Substitutions in a minibinder against a Bacillota nucleotidyltransferase

The target was a nucleotidyltransferase from Bacillota: MRKIQYKFTNLKKAYQRLVEVANLYDGKNEIIRDSLIQRFEFTYELTHKTLQEFFKYSGITMENSFPRMIYKKAYANHLIDNDKIWINLLEDRNATSHLYSEQIANEIAHRIVTDYVEVIGKLIEKLDELI

The starting binder was: DDDDDDDDIDDDLRFDFLSELDAAIESNIGSSAAVVEVFRNFLRRFRRRRGGSGAGERIEAFVQRAIRRFSRRRRQ

Predicted starting complex, target first:
Amino acid sequence: MRKIQYKFTNLKKAYQRLVEVANLYDGKNEIIRDSLIQRFEFTYELTHKTLQEFFKYSGITMENSFPRMIYKKAYANHLIDNDKIWINLLEDRNATSHLYSEQIANEIAHRIVTDYVEVIGKLIEKLDELI
Amino acid sequence: DDDDDDDDIDDDLRFDFLSELDAAIESNIGSSAAVVEVFRNFLRRFRRRRGGSGAGERIEAFVQRAIRRFSRRRRQ
């Protein structure tokens, strides 16, 4: 199996679990919320790696692999249609690596459910056409 | 190329850890302390199997973040 195909398969598996937990989340259950955030972190890492492998496999030159550059390049190559949401996603992902309040956890979880699941799903659909 | 194989192993380990979290949720474990104990047991089993080598540092960091996340539930 090519490296891109293996990473993309793992991304799809992680995304499916993220969606399942998002569907369980009622906005209140702290255990489900924290599980959602943990899975969001993992799904983001696999998204980042899959995009790196996709650009490498496609012959698209990457001068660096910093997360902002990857999503700008994804936008330029029509893989995503709104790089600003992905920048917000990156900021929330970085916040999950630090100690944060219950209020911040709730806000991040809300954005995962309302915005990030959708934009990750759209990227996966696009990558399904190309991989 | 060898780094790519280590990434794949780390991904598989993180899927394994998240399956433990799934099982905790399905069992209706009602407290963060009980969930954190599940995570600590995972780390003990992982470390025992590995024999103390440096491999798998990403899974250890991932699980430690989960422990902190589930332990720091309430702040006044």

All structures and binding outcomes here were predicted by computer rather than measured.

Adding R65->Y to the binder was predicted to weaken binding. On binder helix 3, the arginine had formed a salt bridge with target E41, whereas the tyrosine only grazed target Q38 and S97, and neighbouring binder A66 lost its contact with Q38. The rigid ring may have fitted this spot poorly. The starting design remained the incumbent.

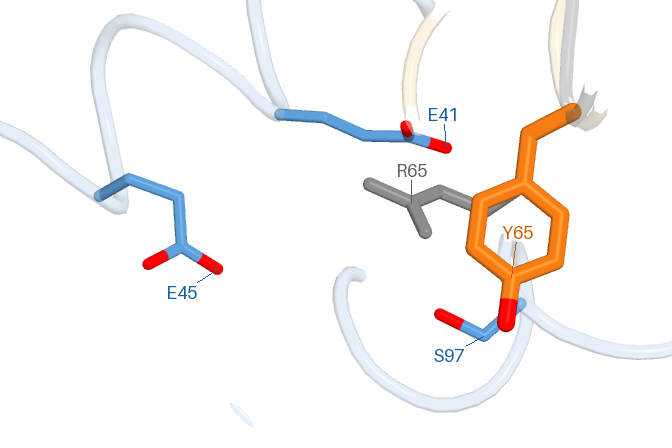
R65->Y near target E41, E45 and S97, with the old side chain gray, the new one orange and target residues blue. These views use one predicted model apiece and draw its polar contacts as dashes; the text counts only contacts that most of the models share.

Once D11->V/F15->M/D22->W/R69->F was introduced, the modelled binder bound far more loosely. The original side chains had supplied salt bridges to target K7, R17, R39 and E41, and an aromatic ring against target F42. The candidate could not be placed reliably on the target, and no single substitution could be blamed.

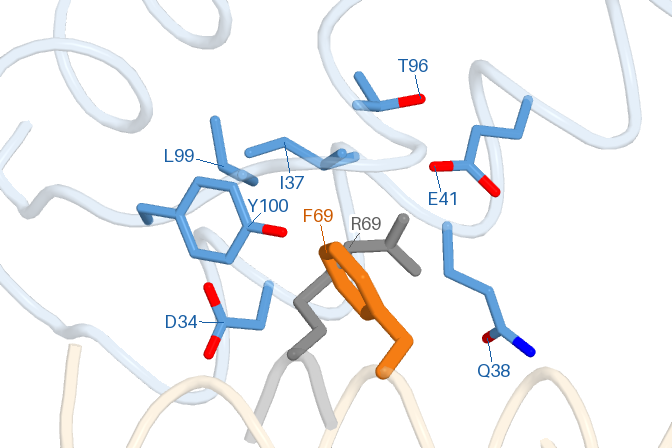
R69->F with target D34, Q38, E41 and Y100.

In this model, D4->A/G30->L/R69->E/R72->Q appeared to leave the binder much worse at binding, with no dependable bound arrangement. Binder D4 had paired with target K3, and binder R72 had rested on target L99. Reversing the charge of binder R69, which lay against target D34 and E41, was a plausible cause, though it was not tested alone.

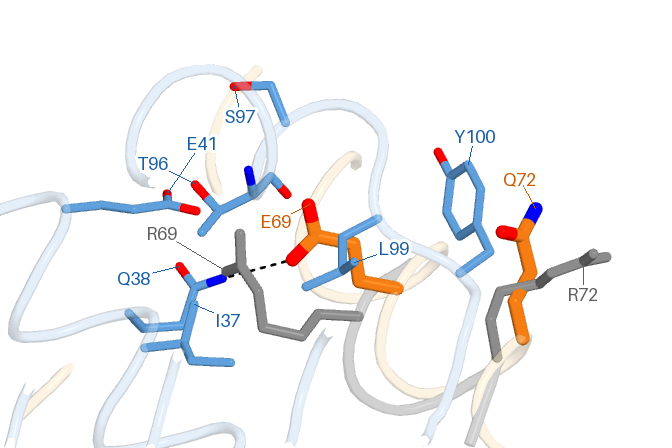
R69->E/R72->Q with target Q38, E41, L99 and Y100.

With I25->V, the binder was predicted to hold the target more firmly. The isoleucine on helix 1 had leaned on target I32. The valine met target I31 instead, and binder L21 gained contact with target Q38, suggesting that the smaller hydrophobic side chain let the helix settle better. This candidate became the incumbent.

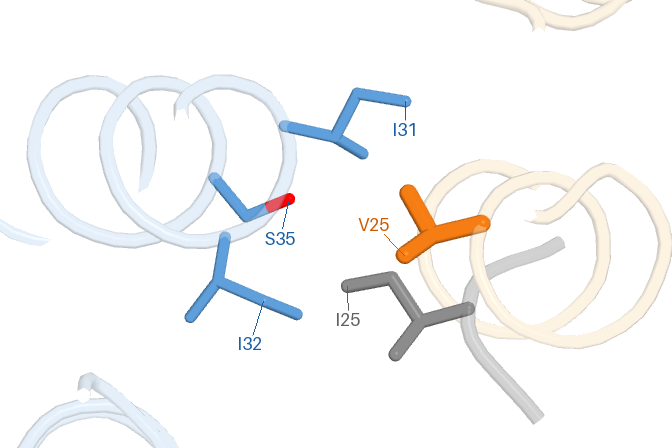
I25->V with target I31, I32 and S35.

The F17->L/R65->K/A66->L/R72->M candidate's computed affinity decreased sharply. Binder K65 kept the bridge to target E41, but binder M72 gave up the arginine's bridge to target E102 and its hydrogen bond to the target Y100 backbone. Target Q38 also lost its contact with binder L21 and its hydrogen bond to the binder F62 backbone, perhaps because the larger L66 crowded it. Any of these losses could have contributed.

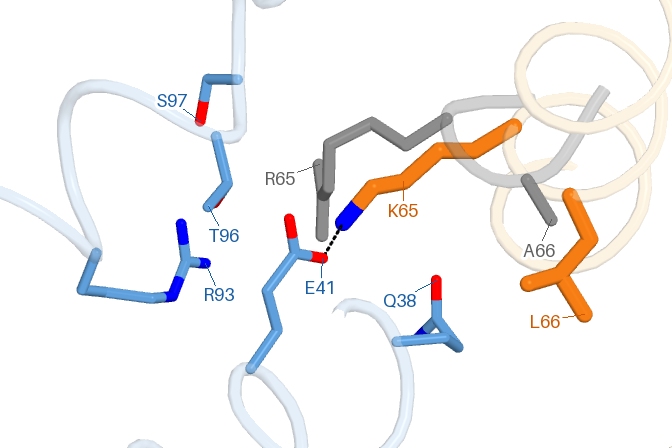
R65->K/A66->L with target Q38, E41 and R93.

Adding D8->E/D12->E/R14->K/G54->P was expected to make binding weaker. On binder helix 1, E12 lost the aspartate's hydrogen bond to target Y6. Binder K14 still reached target F42 and E45 but sat near the like charge of target K49, and binder V25 slipped off target I31. The loop proline had no lasting contact with the target.

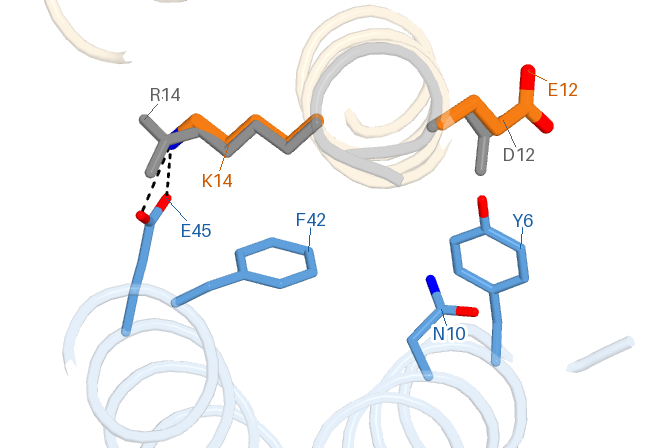
R14->K/D12->E with target Y6, N10, F42 and E45.

Once F15->I was made on its own, predicted binding was far looser. The phenylalanine on helix 1 had nestled among target N10, K13, A14 and F42. Isoleucine no longer reached A14, and the links from binder D11 to target K7 and from the binder L18 backbone to target R39 also broke. Despite some new contacts nearby, the branched side chain seemed a poor replacement for a broad, flat ring.

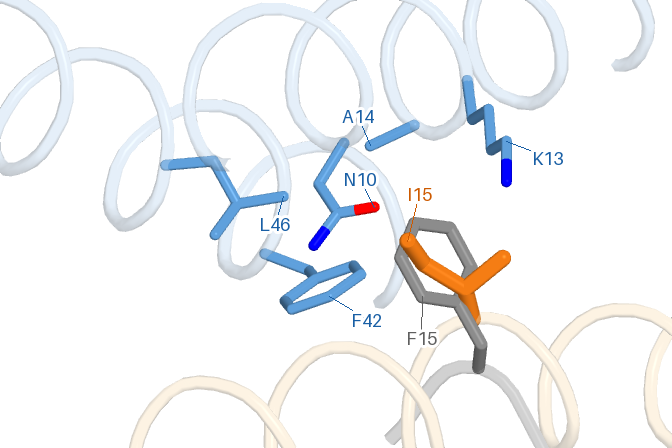
F15->I with target N10, K13, A14 and F42.

In this model, D8->E left the binder no better or worse at binding. This helix 1 residue stayed against target Y6 and traded a salt bridge with target K7 for a backbone hydrogen bond to Y6, apparently an even exchange. The substitution was not kept.

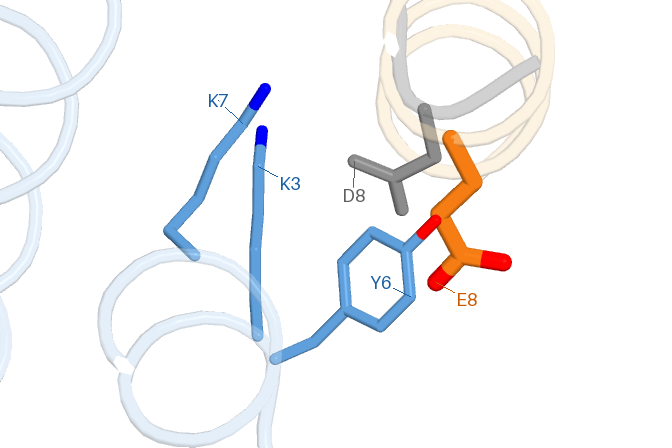
D8->E with target K3, Y6 and K7.

With D7->E, the modelled binder held the target about as firmly. Either acid at this helix 1 position bridged target K7 and K49, whose flexible side chains presumably accommodated the extra length. The incumbent still carried only I25->V.

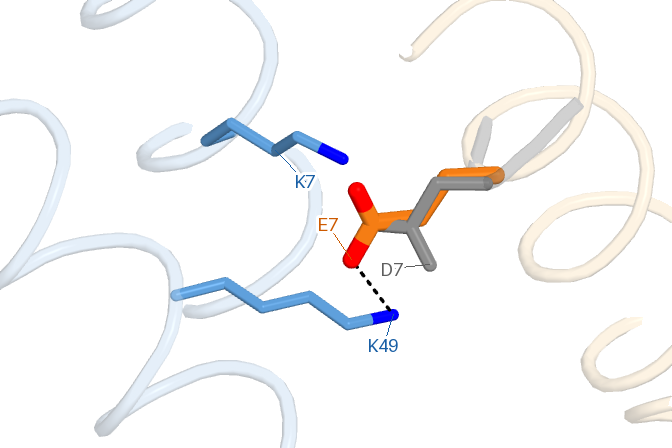
D7->E with target K7 and K49.

The D7->E/R14->I/G30->N/S32->A candidate's predicted affinity increased. Binder I14 kept the contact with target F42 while giving up the bridge to target E45, and binder E7 lay along target K49. On helix 2, binder A32 settled against target I31, which the serine had only skimmed. In the preceding binder loop, N30 stayed peripheral while I29 gained contact with target N29. Better nonpolar packing may have outweighed the lost polar bonds, though no substitution could take sole credit. All four passed into the new incumbent.

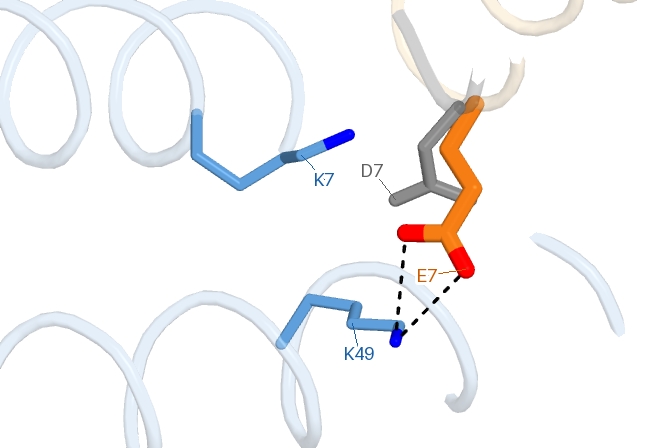
D7->E beside target K7 and K49.

Adding D3->E/I29->P/G54->P/E60->D made little difference to computed binding, and the set was dropped. Binder positions 3, 54 and 60 had no persistent target contact before or after. The loop proline at 29 loosened the packing that isoleucine had made with target N29 and I32, without evident cost.

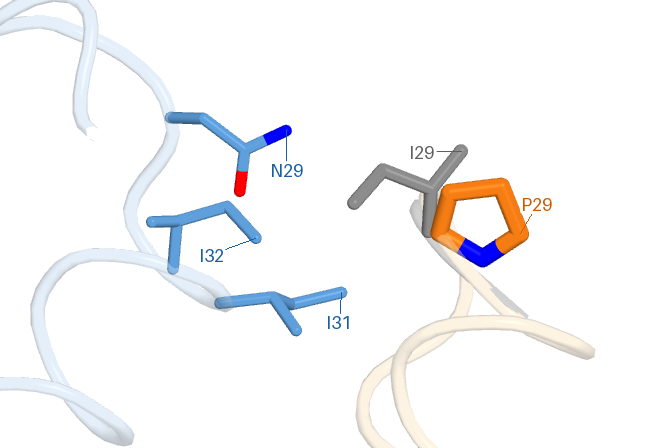
I29->P with target N29, I31 and I32.

Once R65->D was in place, the binder was predicted to bind much as before, and the incumbent stood. The bridge to target E41 became a like-charge pairing, but the arginine's unfavourable approach to target R93 disappeared and binder E7 gained a bridge to target K7. These effects may have cancelled. The earlier tyrosine result was therefore hard to attribute to the lost bridge alone.

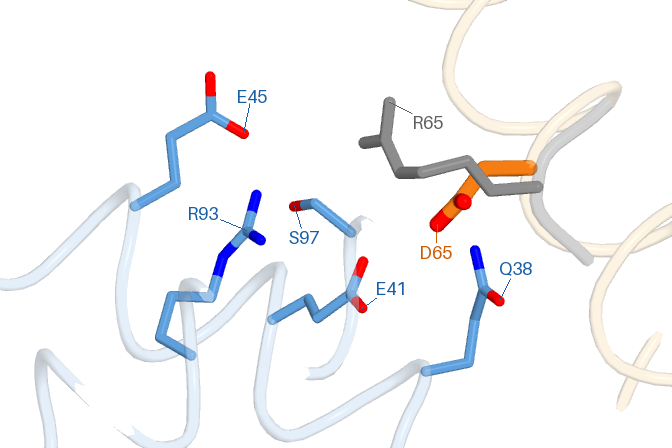
R65->D with target Q38, E41, E45 and R93.

In this model, D1->N/D8->A/L18->I/D22->A appeared to make the binder far worse at binding. On helix 1, binder A22 could not replace the aspartate's bridges to target R17 and R39. Binder I18 stayed on target F42 but shifted from R39 to R17, and binder A8 lost the bridge to target K7. Releasing R39 from both partners looked costly, although the substitutions were not separated.

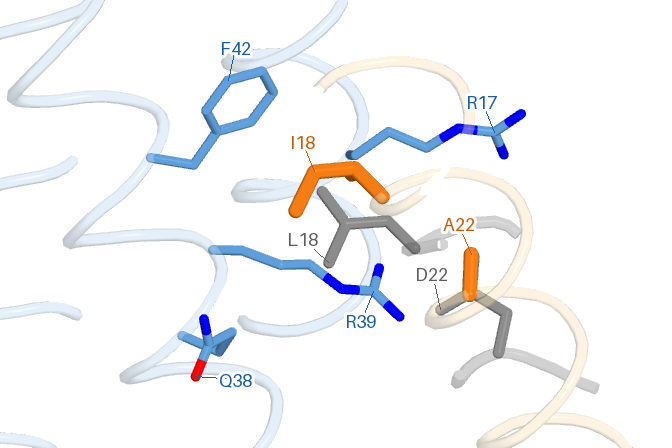
L18->I/D22->A with target R17, R39 and F42.

With D11->K/L21->I/A66->L/F70->W, the binder was expected to hold the target much less firmly. No trustworthy complex emerged, so only the old contacts offered clues. Lysine reversed a charge that had paired with target K7, while the other substitutions reshaped or enlarged side chains fitted against target I31, D34, S35 and Q38.

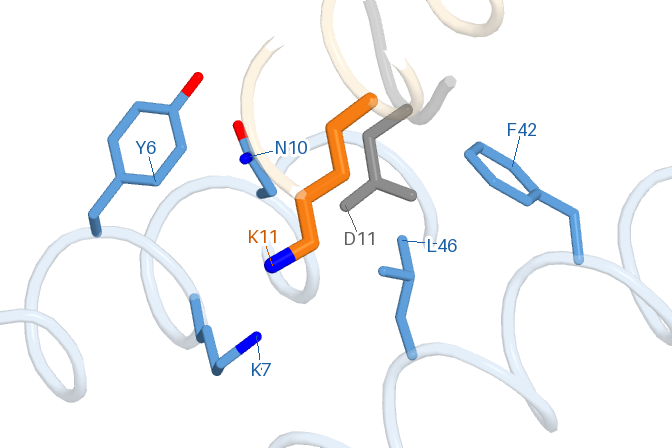
D11->K with target Y6, K7 and N10.

The E7->D candidate's modelled affinity was maintained. The shorter acid lost its salt bridge to target K49 and only brushed that lysine, so the bridge seemed dispensable and D7->E was unlikely to have driven the earlier gain. The incumbent kept E7.

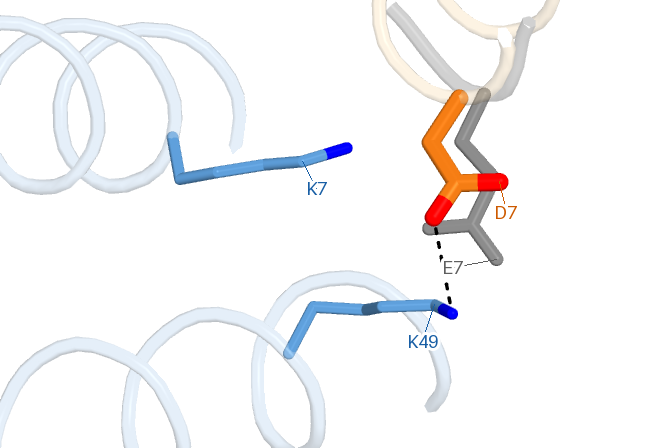
E7->D with target K7 and K49.

Adding D1->K/I14->V/N30->R/F62->D was predicted to weaken binding greatly, and left the binder's position uncertain. On helix 3, binder F62 had lain against target Q38 and F42, and binder I14 had also covered F42. Putting a small acid against that ring while trimming its other partner probably hurt, though the new positive charges in the loops could not be excluded.

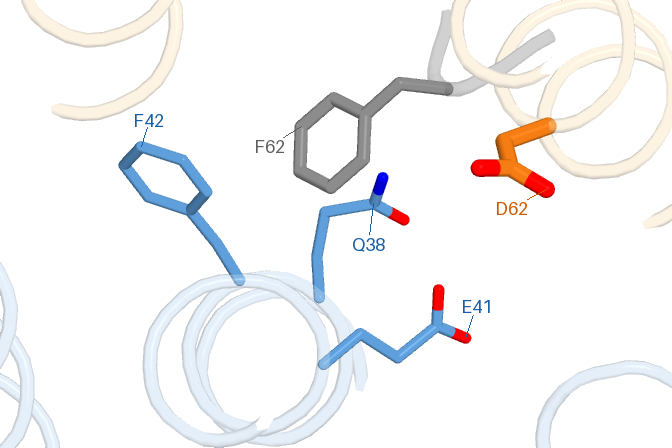
F62->D, laid onto the earlier design's pose, with target Q38, E41 and F42.

Once I29->P was made alone, computed binding stayed about the same. The proline again exchanged packing against target N29 and I32 for glancing contacts with target N29 and I31, suggesting that this binder loop was tolerant. It was not carried forward.

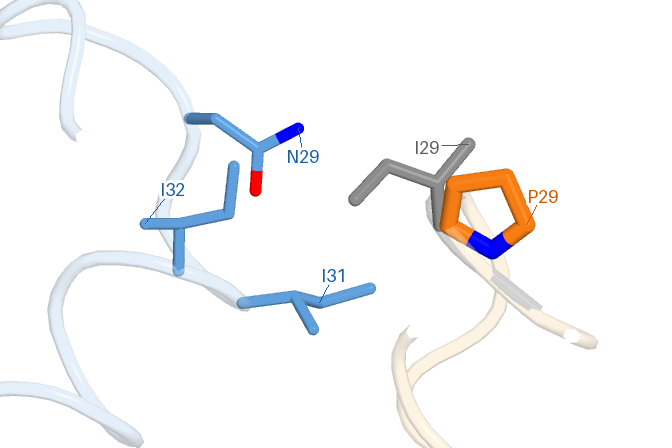
I29->P beside target N29, I31 and I32.

The best design overall carried D7->E/R14->I/I25->V/G30->N/S32->A and was predicted to bind better than the start: DDDDDDEDIDDDLIFDFLSELDAAVESNINSAAAVVEVFRNFLRRFRRRRGGSGAGERIEAFVQRAIRRFSRRRRQ

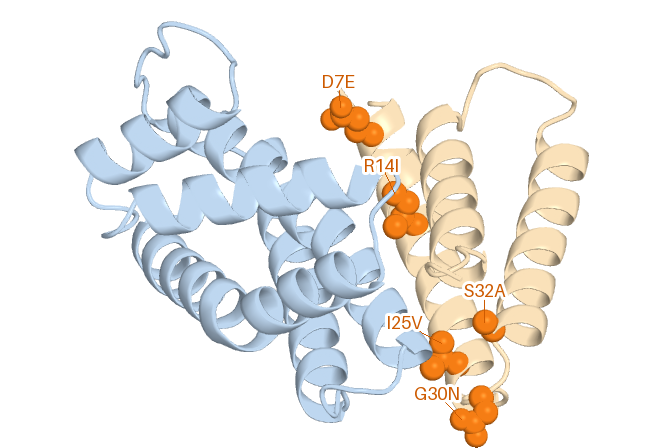
The final complex, with the target pale blue, the binder pale orange and side chains that differ from the start as orange spheres.

The predictions favoured a hydrophobic centre around target F42, built from binder I14, F15, L18 and F62. The case for an aromatic ring was clearest at binder position 15, which was tested alone. Near target I31 they favoured small nonpolar side chains, namely binder V25 and, less certainly, A32. Around these sat complementary charges, supported only by combined substitutions: binder D11 facing target K7, binder D22 facing target R17 and R39, binder R69 facing target E41, and binder R72 facing target E102.

Either acid served at binder positions 7 and 8, while 29 accepted proline and 65 accepted aspartate. The changes to avoid, by these predictions, were removing the binder's rings at 15 and probably 62, placing tyrosine at 65, and stripping or reversing the charges at 11, 22, 69 and 72. Extra bulk at binder position 66 was also suspect, since leucine there, against target Q38, appeared only in candidates that fared far worse.